The target is small ribosomal subunit protein bS16: MIKLRLKRYGKKREASYRIVAMTSLSRREGRPLEELGFYNPRTDETRLDVPAIVRRLQQGAQPTRTVRNILQKANVFEQLKSRSNAEPNSSESEPEPVS

The starting antibody, heavy chain then light, each numbered sequentially from 1: VH: QVQLVQSGAEVKKPGASVKVSCKASGYTFTEYGISWVRQAPGQGLEWMGVIRDDDETSYAQKLQGRVTMTTDTSTSTAYMELRSLRSDDTAVYYCARVFIMAMDVWGQGTTVTVSS VL: DIQMTQSPSSLSASVGDRVTITCRASEDTDFVLSWYQQKPGKAPKLLIYADDNLQTGVPSRFSGSGSGTDFTLTISSLQPEDFATYYCQQYSDGSTFGQGTKLEIK

A model of the two together, with the target as the first chain:
């Protein structure tokens, strides 16, 4: 089972988080399979590797509730909807809403 | 068009094995995992397991030790093998493409009948 | 093992009615919930994924809601083609389906 979860980084009282893909067995320690983004709860700054996150979700990776909420706010599920609609003859899979 | 096409119906005796195929088309096979779900006559859906493109699997605990899921990326085909068949393994077996721990595209189903 | 209990097991309703089907998990763990529709002799069809996201091609009268252990599928105005059995599914370390809810239209 692959989970997408927050992993704490940084020092006491200045924690920041990485969004990571990990096996459920390596939860306590161990290296993540992939780093997928960054979240700072103090500044509300969020950076996501959306293509990598989408690939993991399509492969059955389970986001934690906190990660699911971050992805919902960032419209990642909307981007997944757009990609799942793409037909082989159509290249209408431009997922990033960049402004 | 995204499609999953499964192999035909099977009739087996108790103790035998069955291997169901699921051929994918219309999408990049290696970008999605494949899940297997079965449904006994008149019963609900039962999740069996999932396989990723790197052959990493997760099986339902009830079936652990009796089920093997594999893929052949050169033919875009997934396989599910269930061994040591019993009469209560009689069901329709579905393959499905994974989408956020859900199944967005399903095969047509393969009926497996286990009878003496 | 997370068990999913759907309510009701069956119900009858008229075209145009608002229908609510509930699904309760035995534990509040980090799982993702989805909803499926199945008509007799057909494969299931995904309606709702990641708790409350509508699958492409599913009519907007379907919606999902809930959190923790309690989740709801709502059909805001029942149509004749909505006659089916509905399943919820949780996914965590493994996955389980609810037992199903058979919806009959009067």
């Amino acid at each position: 089972m692959i989970k997408l979860r927050l992993k704490r980084y940084g020092k006491k009282r200045e924690a920041s988080y990485r969004i990571v893909a990990m096996t459920s067995l390596s939860r306590r320690e161990g290296r993540p399979l992939e780093e997928l983004g960054f979240y700072n709860p103090r500044t509300d700054e969020t950076r996501l590797d959306v293509p990598a996150i989408v690939r993991r979700l399509q492969q059955g990776a389970q986001p934690t509730r906190t990660v699911r909420n971050i992805l919902q706010k960032a419209n990642v599920f909307e981007q997944l909807k757009s990609r799942s609609n793409a037909e082989p003859n159509s290249s209408e899979s431009e997922p990033e809403p960049v402004s | 068009q995204v499609q999953l096409v499964q192999s035909g119906a099977e009739v087996k005796k108790p103790g035998a094995s069955v291997k169901v195929s699921c051929k994918a088309s219309g999408y990049t096979f290696t970008e999605y995992g494949i899940s297997w779900v079965r449904q006994a006559p008149g019963q609900g859906l039962e999740w069996m397991g999932v396989i990723r493109d790197d052959d990493e699997t997760s099986y339902a605990q009830k079936l652990q030790g009796r089920v093997t899921m594999t893929t052949d990326t050169s033919t875009s085909t997934a396989y599910m093998e269930l061994r040591s068949l019993r009469s209560d393994d009689t069901a329709v077996y579905y393959c499905a493409r994974v989408f956020i721990m859900a199944m967005d595209v399903w095969g047509q189903g393969t009926t497996v009948t286990v009878s003496s | 093992d997370i068990q999913m209990t759907q309510s009701p097991s069956s119900l009858s309703a008229s075209v145009g009615d608002r229908v609510t089907i509930t699904c309760r998990a035995s534990e509040d763990t980090d799982f993702v919930l989805s909803w499926y529709q199945q008509k007799p002799g057909k494969a299931p069809k995904l309606l709702i994924y990641a708790d409350d996201n509508l699958q492409t091609g599913v009519p907007s009268r379907f919606s999902g809601s809930g959190s923790g252990t309690d989740f709801t599928l709502t059909i805001s105005s029942l149509q004749p083609e909505d006659f089916a059995t509905y399943y919820c599914q949780q996914y965590s370390d493994g996955s389980t389906f609810g037992q199903g809810t058979k919806l009959e239209i009067k």

Every structure and every binding outcome here is computed, not measured, and any of them could be mistaken.

## Step 1: light D30E

Light Asp30 sits in CDR-L1. Would the D30E variant bind the target weaker than the reference, or stronger?

Result: Probably neither; predicted binding is roughly equal, so the reference keeps Asp30. Asp30 packs on the target's Thr64 and its backbone hydrogen-bonds to Gln62. Glu30 still packs on Thr64, but its backbone now pairs with that of Arg65, while light Asp51 loses a salt bridge to Arg65. The substitution keeps the negative charge and adds only length, which may be why little changes.

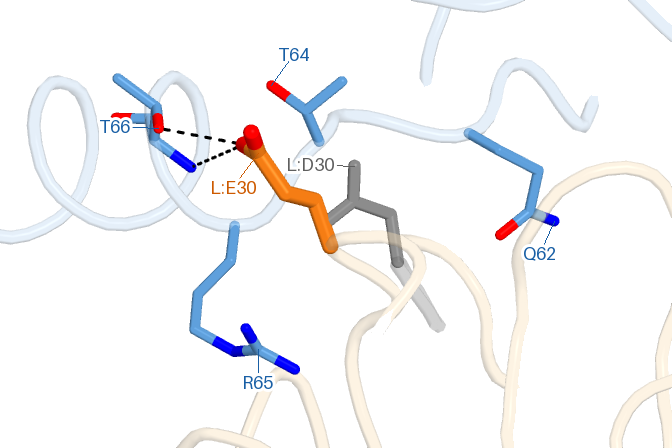
Light D30E, with the old side chain in gray, the new one in orange and target residues Gln62, Thr64, Arg65 and Thr66 in blue. In every panel, a dashed line is a polar contact in that particular model; the text follows the consensus of the predictions, so the two can differ.

## Step 2: heavy G26V

Heavy Gly26 lies at the start of CDR-H1. Is binding to the target preserved in the G26V variant?

Result: Yes, it is predicted to be essentially preserved, and the reference stays as it is. Neither Gly26 nor Val26 makes a steady contact with the target. A greasy side chain probably gains little where it has no target surface to cover.

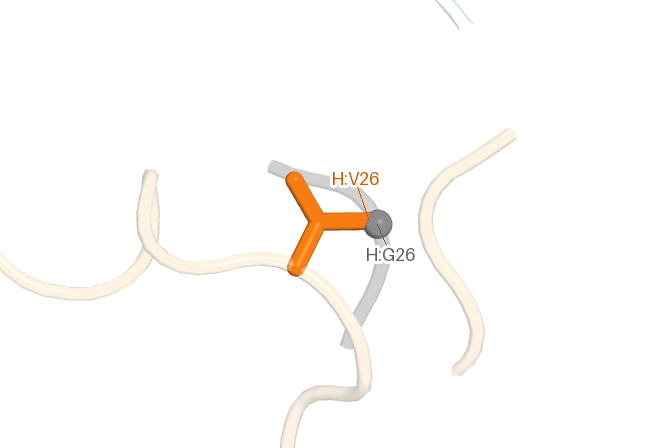
Heavy G26V, with the old binder laid onto the new pose and no target residue close enough to be drawn.

## Step 3: heavy S58E

Heavy Ser58 is in CDR-H2. Would S58E be considered an affinity-maturing change?

Result: Yes, it is predicted to improve affinity, and Glu58 joins the reference. Ser58 has no steady contact with the target, whereas Glu58 packs on Met1. In the light chain, the Asp30 side chain now hydrogen-bonds to the backbone of Arg65, and Val32 packs on Arg68. The longer side chain plausibly helps by reaching a surface that serine leaves uncovered.

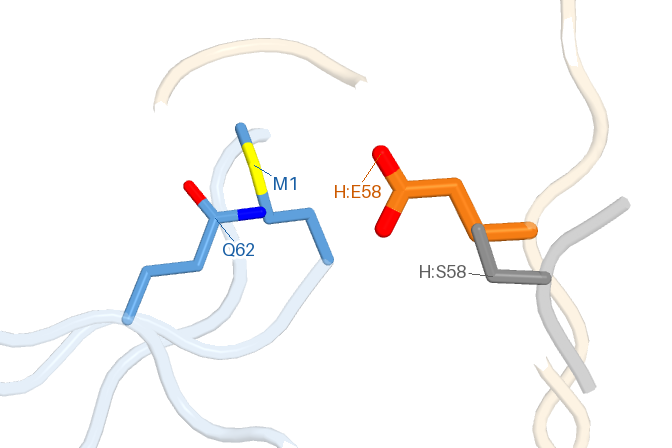
Heavy S58E beside target residues Met1 and Gln62.

## Step 4: heavy G33A with light Y91S

Consider G33A in CDR-H1 together with Y91S in CDR-L3. Does the pair raise, lower, or preserve binding to the target?

Result: It raises predicted binding, and both substitutions are carried forward. Heavy residue 33 keeps its backbone pairing with Gln58, and the new methyl group packs on Gln59. Light Tyr91 packs on Gln62; Ser91 instead hydrogen-bonds to Gln62 through its backbone. The added alanine contact may contribute, but the two changes are never separated, so neither can claim the gain.

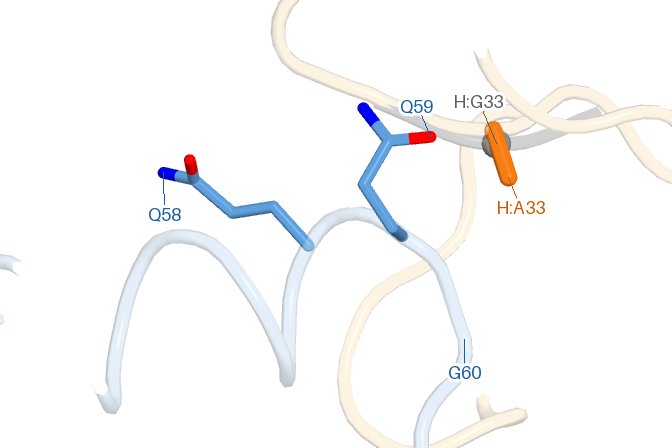
Heavy G33A beside target residues Gln58, Gln59 and Gly60.

## Step 5: light T56S with light S92A

Light Thr56 is in CDR-L2 and light Ser92 in CDR-L3. Would the T56S, S92A variant bind weaker than the reference, or stronger?

Result: Probably neither; the prediction is about equal, and the reference is unchanged. Thr56 only grazes Lys81, Ser84 and Asn85, and Ser56 still skims Lys81 and Asn85. Residue 92 lightly touches Met1 and Gln62 before and after. Small trims at such marginal contacts are likely to cost little.

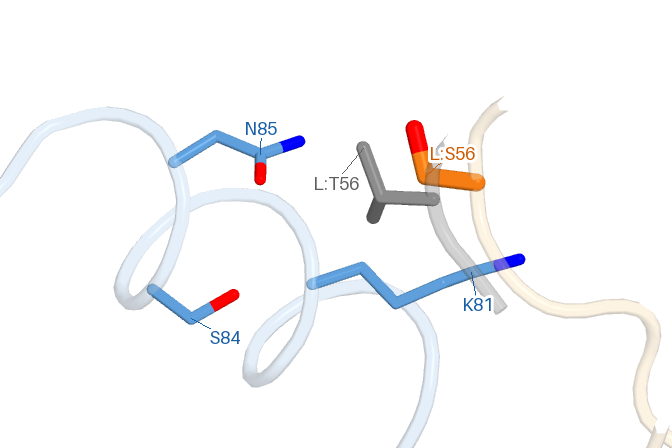
Light T56S beside target residues Lys81, Ser84 and Asn85.

## Step 6: heavy V98Q with light F31L

Heavy Val98 is in CDR-H3 and light Phe31 in CDR-L1. Is binding to the target preserved in the V98Q, F31L variant?

Result: Yes, essentially preserved by prediction; neither substitution is kept. Val98 makes only slight contact with Leu57, Gln58 and Gly60, while Gln98 packs on Gly60. Light residue 31 remains a marginal contact near Arg65. Nearby, heavy Phe99 stops packing on Leu57 and Gln58, but heavy Ile100 gains packing on Leu80. These losses and gains may offset each other.

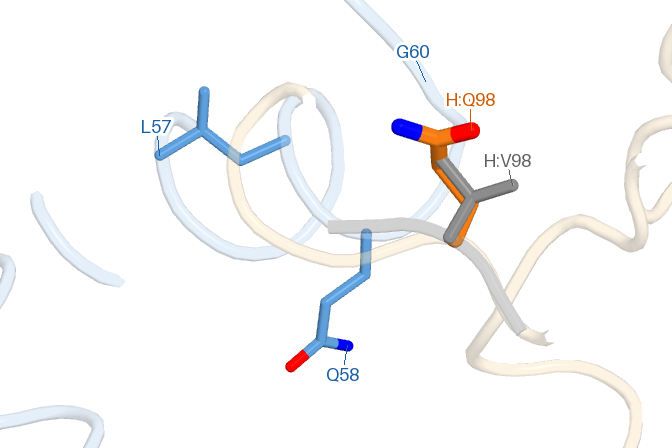
Heavy V98Q, with the old binder laid onto the new pose, beside target residues Leu57, Gln58 and Gly60.

## Step 7: heavy I100V with light F31D

Heavy Ile100 is in CDR-H3, and light Phe31 is in CDR-L1. Would I100V with F31D be considered an affinity-maturing change?

Result: No, predicted affinity stays flat, and the reference holds. Val100 keeps the backbone pairing with Leu57 and the packing on Leu57 and Phe77, but loses contact with Pro63. Light Asp31 gains a salt bridge with Lys3, a sensible match of opposite charges. Even so, the new bridge brings no predicted gain for the pair.

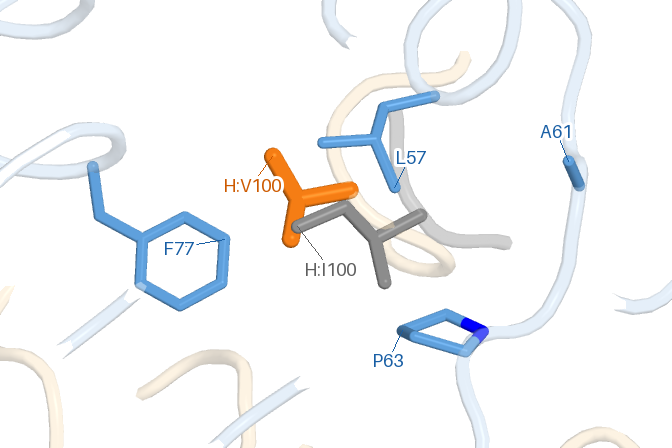
Heavy I100V beside target residues Leu57, Ala61, Pro63 and Phe77.

## Step 8: heavy R52Y

Consider R52Y, in CDR-H2. Does it raise, lower, or preserve binding to the target?

Result: It lowers predicted binding by a large margin, so Arg52 remains. The Arg52 side chain hydrogen-bonds to the backbone of Gln59. With Tyr52 the model no longer places the residue reliably, so its contacts cannot be read. A bulky aromatic ring may simply suit this spot poorly.

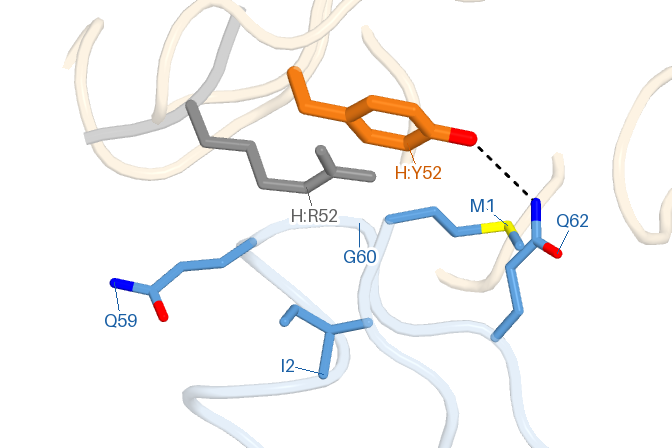
Heavy R52Y beside target residues Met1, Ile2, Gln59, Gly60 and Gln62.

## Step 9: heavy I100A

Heavy Ile100 is tried again, alone. Would the I100A variant bind the target weaker than the reference, or stronger?

Result: Probably neither; predicted binding is about the same, and Ile100 stays. Ile100 pairs with the Leu57 backbone and packs on Leu57, Pro63 and Phe77. Ala100 merely brushes Leu57 and Leu80. Losing that much greasy contact would normally be expected to hurt. New backbone hydrogen bonds from light Leu54 to Lys81 and light Gly94 to Gln62 may compensate.

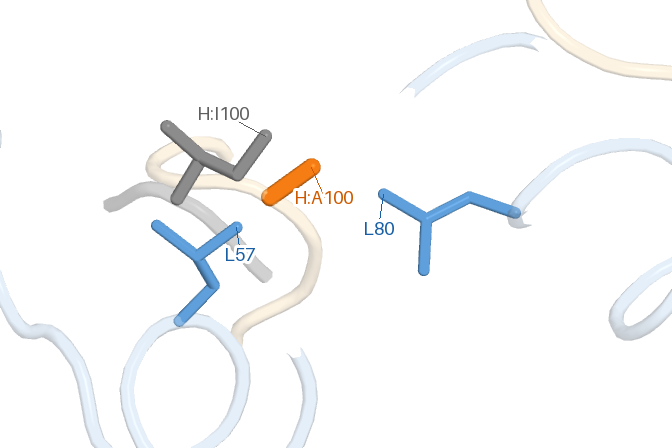
Heavy I100A, with the old binder laid onto the new pose, beside target residues Leu57 and Leu80.

## Step 10: heavy E31I with light A50L

Heavy Glu31 is in CDR-H1 and light Ala50 in CDR-L2. Is binding to the target preserved in the E31I, A50L variant?

Result: No, it is predicted to be reduced, and both substitutions are dropped. Ile31 keeps the backbone hydrogen bond to Gln59 and adds packing on Gln58. Light Leu50 still packs on Arg68 and Phe77 but loses its backbone hydrogen bond to Arg68. The binder also shifts on the target, and light Tyr49 no longer packs on Phe77. The larger leucine may crowd this close contact, though the pair leaves the cause open.

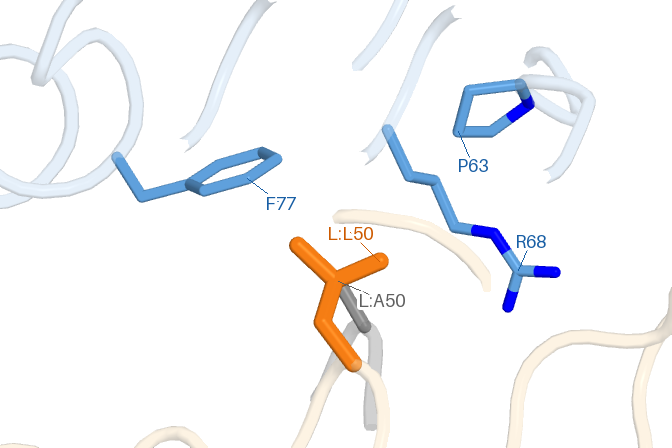
Light A50L beside target residues Pro63, Arg68 and Phe77.

## Step 11: light V32T

Light Val32 is in CDR-L1. Would V32T be considered an affinity-maturing change?

Result: No, it is predicted to erode affinity severely, so Val32 stays. Val32 packs on Arg68; Thr32 packs on Gln62 instead. In the heavy chain, Phe99 loses its packing on Leu57 and Gln58, and Ile100 loses Leu57. Threonine is close to valine in size but more polar, so the spot probably favors a purely greasy side chain.

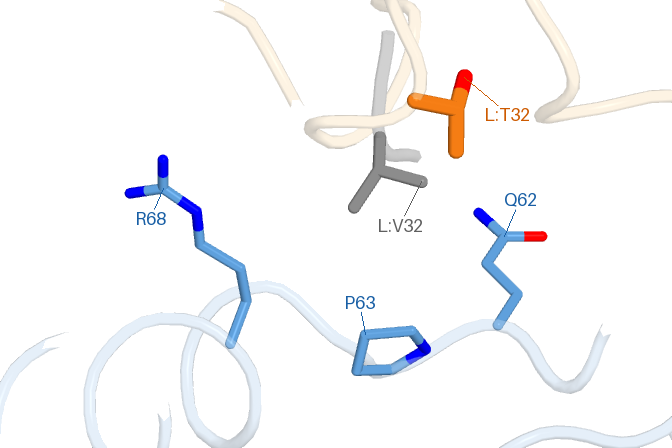
Light V32T beside target residues Gln62, Pro63 and Arg68.

## Step 12: heavy Y32F with light D30H

Consider Y32F in CDR-H1 together with D30H in CDR-L1. Does the pair raise, lower, or preserve binding to the target?

Result: It lowers predicted binding by a large margin, and the reference is kept. Heavy Tyr32 hydrogen-bonds to Gln58 and packs on it. Light Asp30 packs on Thr64 and forms a salt bridge with Arg65. Neither replacement is placed with confidence. Phenylalanine lacks tyrosine's hydroxyl and histidine lacks aspartate's negative charge, so either loss could matter; the pair cannot say which does.

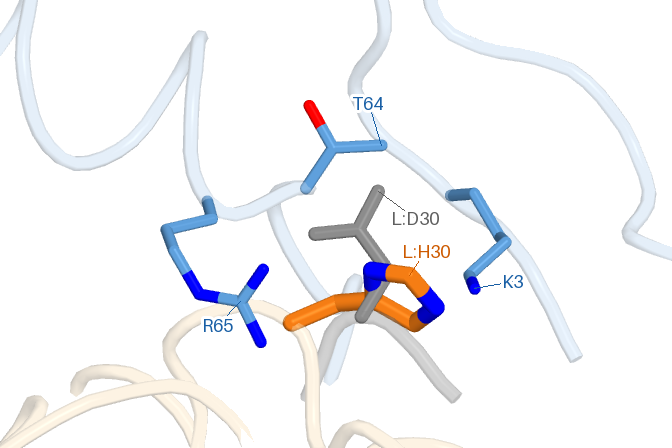
Light D30H, with the variant laid onto the earlier design's pose, beside target residues Lys3, Thr64 and Arg65.

## Step 13: heavy F99M

Heavy Phe99 is in CDR-H3. Would the F99M variant bind the target weaker than the reference, or stronger?

Result: Probably neither; the two are predicted to be roughly equal, and Phe99 stays. Phe99 packs on Leu57, Gln58 and Leu80, while Met99 keeps only Leu80. Heavy Ile100 gains packing on Leu80 as well. Methionine is also large and greasy, which may explain why the swap is tolerated.

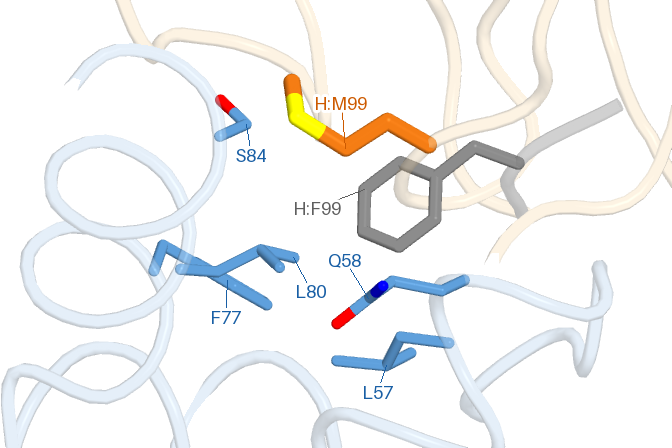
Heavy F99M beside target residues Leu57, Gln58, Phe77, Leu80 and Ser84.

## Step 14: light D52E

Light Asp52 is in CDR-L2. Is binding to the target preserved in the D52E variant?

Result: Yes, essentially preserved by prediction, with no change to the reference. Asp52 forms a salt bridge with Arg68 and a hydrogen bond to Gln72. Glu52 keeps the salt bridge and packs on Gln72, even as the binder shifts on the target. The retained negative charge is a likely reason for the match.

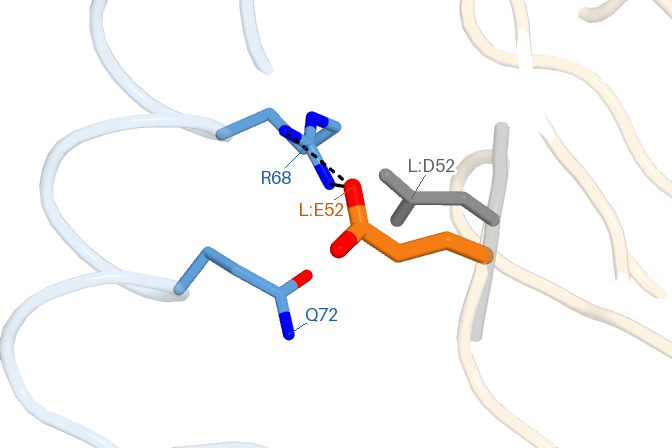
Light D52E beside target residues Arg68 and Gln72.

## Step 15: light A50T with light L54S

Both light Ala50 and light Leu54 are in CDR-L2. Would A50T with L54S be considered an affinity-maturing change?

Result: No, it is predicted to erode affinity, and both original residues stay. Thr50 keeps the backbone hydrogen bond to Arg68 and the packing on Phe77 but no longer packs on Arg68. Ser54 gains a backbone hydrogen bond to Lys81, where Leu54 only skims that residue. Nearby, light Asn53 stops packing on Phe77. The lost packing may outweigh the new bond, but the two substitutions are not separated.

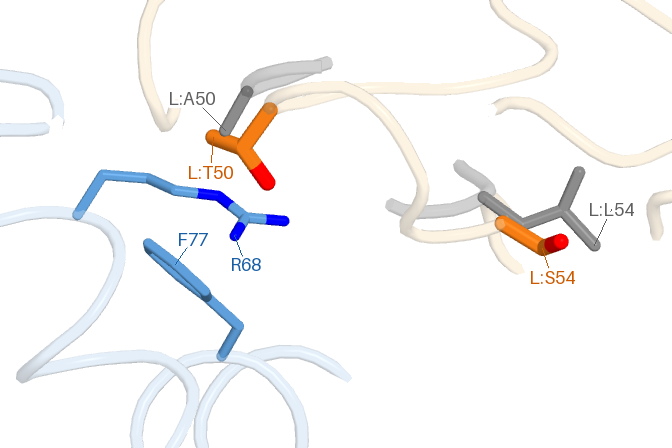
Light A50T and L54S beside target residues Arg68 and Phe77.

## Step 16: heavy R52P with heavy M101G

Consider R52P in CDR-H2 together with M101G in CDR-H3. Does the pair raise, lower, or preserve binding to the target?

Result: It raises predicted binding, and both substitutions enter the reference. Pro52 gives up arginine's hydrogen bond to the Gln59 backbone but packs on Gln59. Gly101 only grazes Ala61 and Gln62, where Met101 packs on Gly60. The binder shifts, bringing heavy Trp47 onto Met1 and heavy Asp55 into a salt bridge with Arg56. That pairing of opposite charges may help, though the gain belongs to the pair.

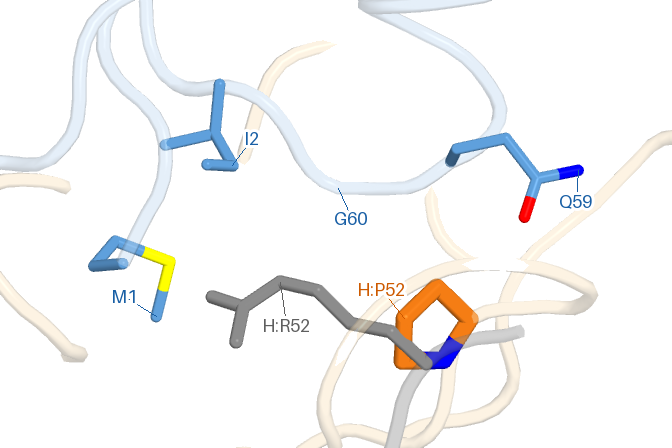
Heavy R52P beside target residues Met1, Ile2, Gln59 and Gly60.

## Step 17: heavy I100A

The I100A substitution returns, now on the changed reference. Would this variant bind weaker than the reference, or stronger?

Result: Probably neither; predicted binding is again about equal, and Ile100 stays. Ile100 packs on Leu57, Pro63, Phe77 and Leu80. Ala100 packs only on Leu57 but keeps the backbone pairing there. Heavy Phe99 now packs on Phe77, and light Phe31 on Lys3 and Gln62, which may make up for the smaller side chain.

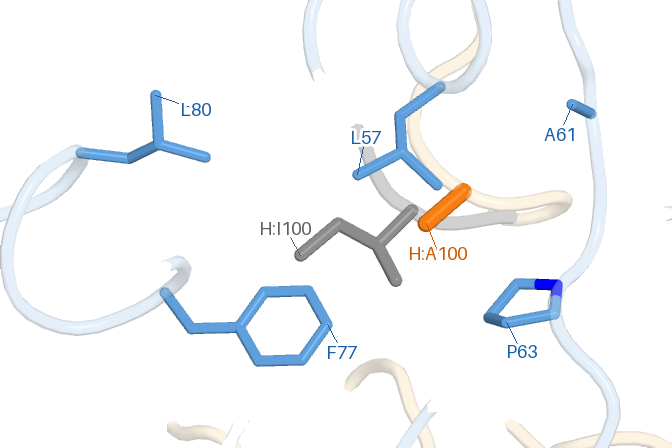
Heavy I100A beside target residues Leu57, Ala61, Pro63, Phe77 and Leu80.

## Step 18: heavy D53S

Heavy Asp53 is in CDR-H2. Is binding to the target preserved in the D53S variant?

Result: Yes, essentially preserved by prediction, and Asp53 stays. Its backbone hydrogen bond to Gln59 survives, and the Ser53 side chain adds another to the same residue. Against that, heavy Asp55 loses its salt bridge with Arg56. Gain and loss may roughly cancel.

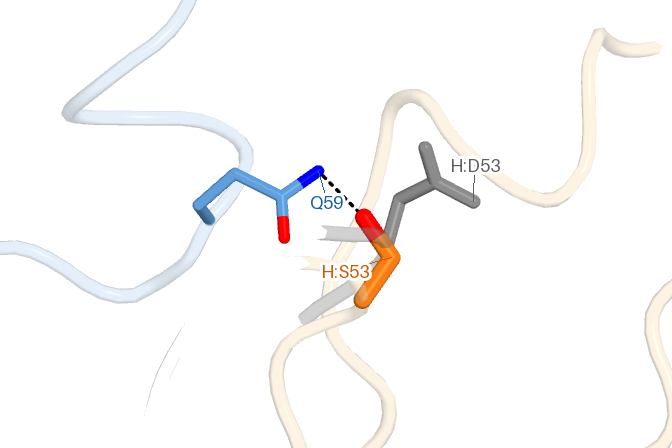
Heavy D53S beside target residue Gln59.

## What this target wants from a binder

The best design overall is the reference reached at Step 16, carrying heavy G33A, R52P, S58E and M101G with light Y91S. It is predicted to bind far better than the starting antibody, though its modelled interface is only moderately certain: VH: QVQLVQSGAEVKKPGASVKVSCKASGYTFTEYAISWVRQAPGQGLEWMGVIPDDDETEYAQKLQGRVTMTTDTSTSTAYMELRSLRSDDTAVYYCARVFIGAMDVWGQGTTVTVSS VL: DIQMTQSPSSLSASVGDRVTITCRASEDTDFVLSWYQQKPGKAPKLLIYADDNLQTGVPSRFSGSGSGTDFTLTISSLQPEDFATYYCQQSSDGSTFGQGTKLEIK

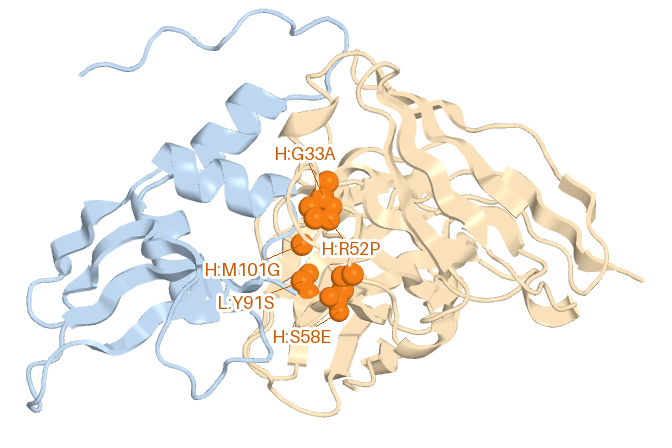
The whole final complex, with the target in pale blue, the binder in pale orange and the side chains that differ from the start as orange spheres.

The predictions favor a heavy chain that lies close along Gln58 and Gln59. Small residues at heavy 33 and 52 accompany gains there, each as part of a pair, while tyrosine at 52 is strongly disfavored. At heavy 58, a long, acidic glutamate that reaches Met1 is the clearest single improvement. Heavy 99 and 100 meet a greasy patch around Leu57, Phe77 and Leu80, yet both tolerate other nonpolar side chains, even alanine at 100.

The light chain faces Arg65 and Arg68, so acids suit positions 30 and 52, where aspartate and glutamate are predicted to perform alike. Light 32 favors greasy valine over threonine. Light 50 seems best left as small alanine, since both variants that change it fare worse, though each carries a second substitution. Replacing heavy Tyr32 and light Asp30 together is also best avoided, even if the blame cannot be divided.

A new contact is no guarantee of a gain: the added salt bridge to Lys3 at light 31 comes with no predicted improvement.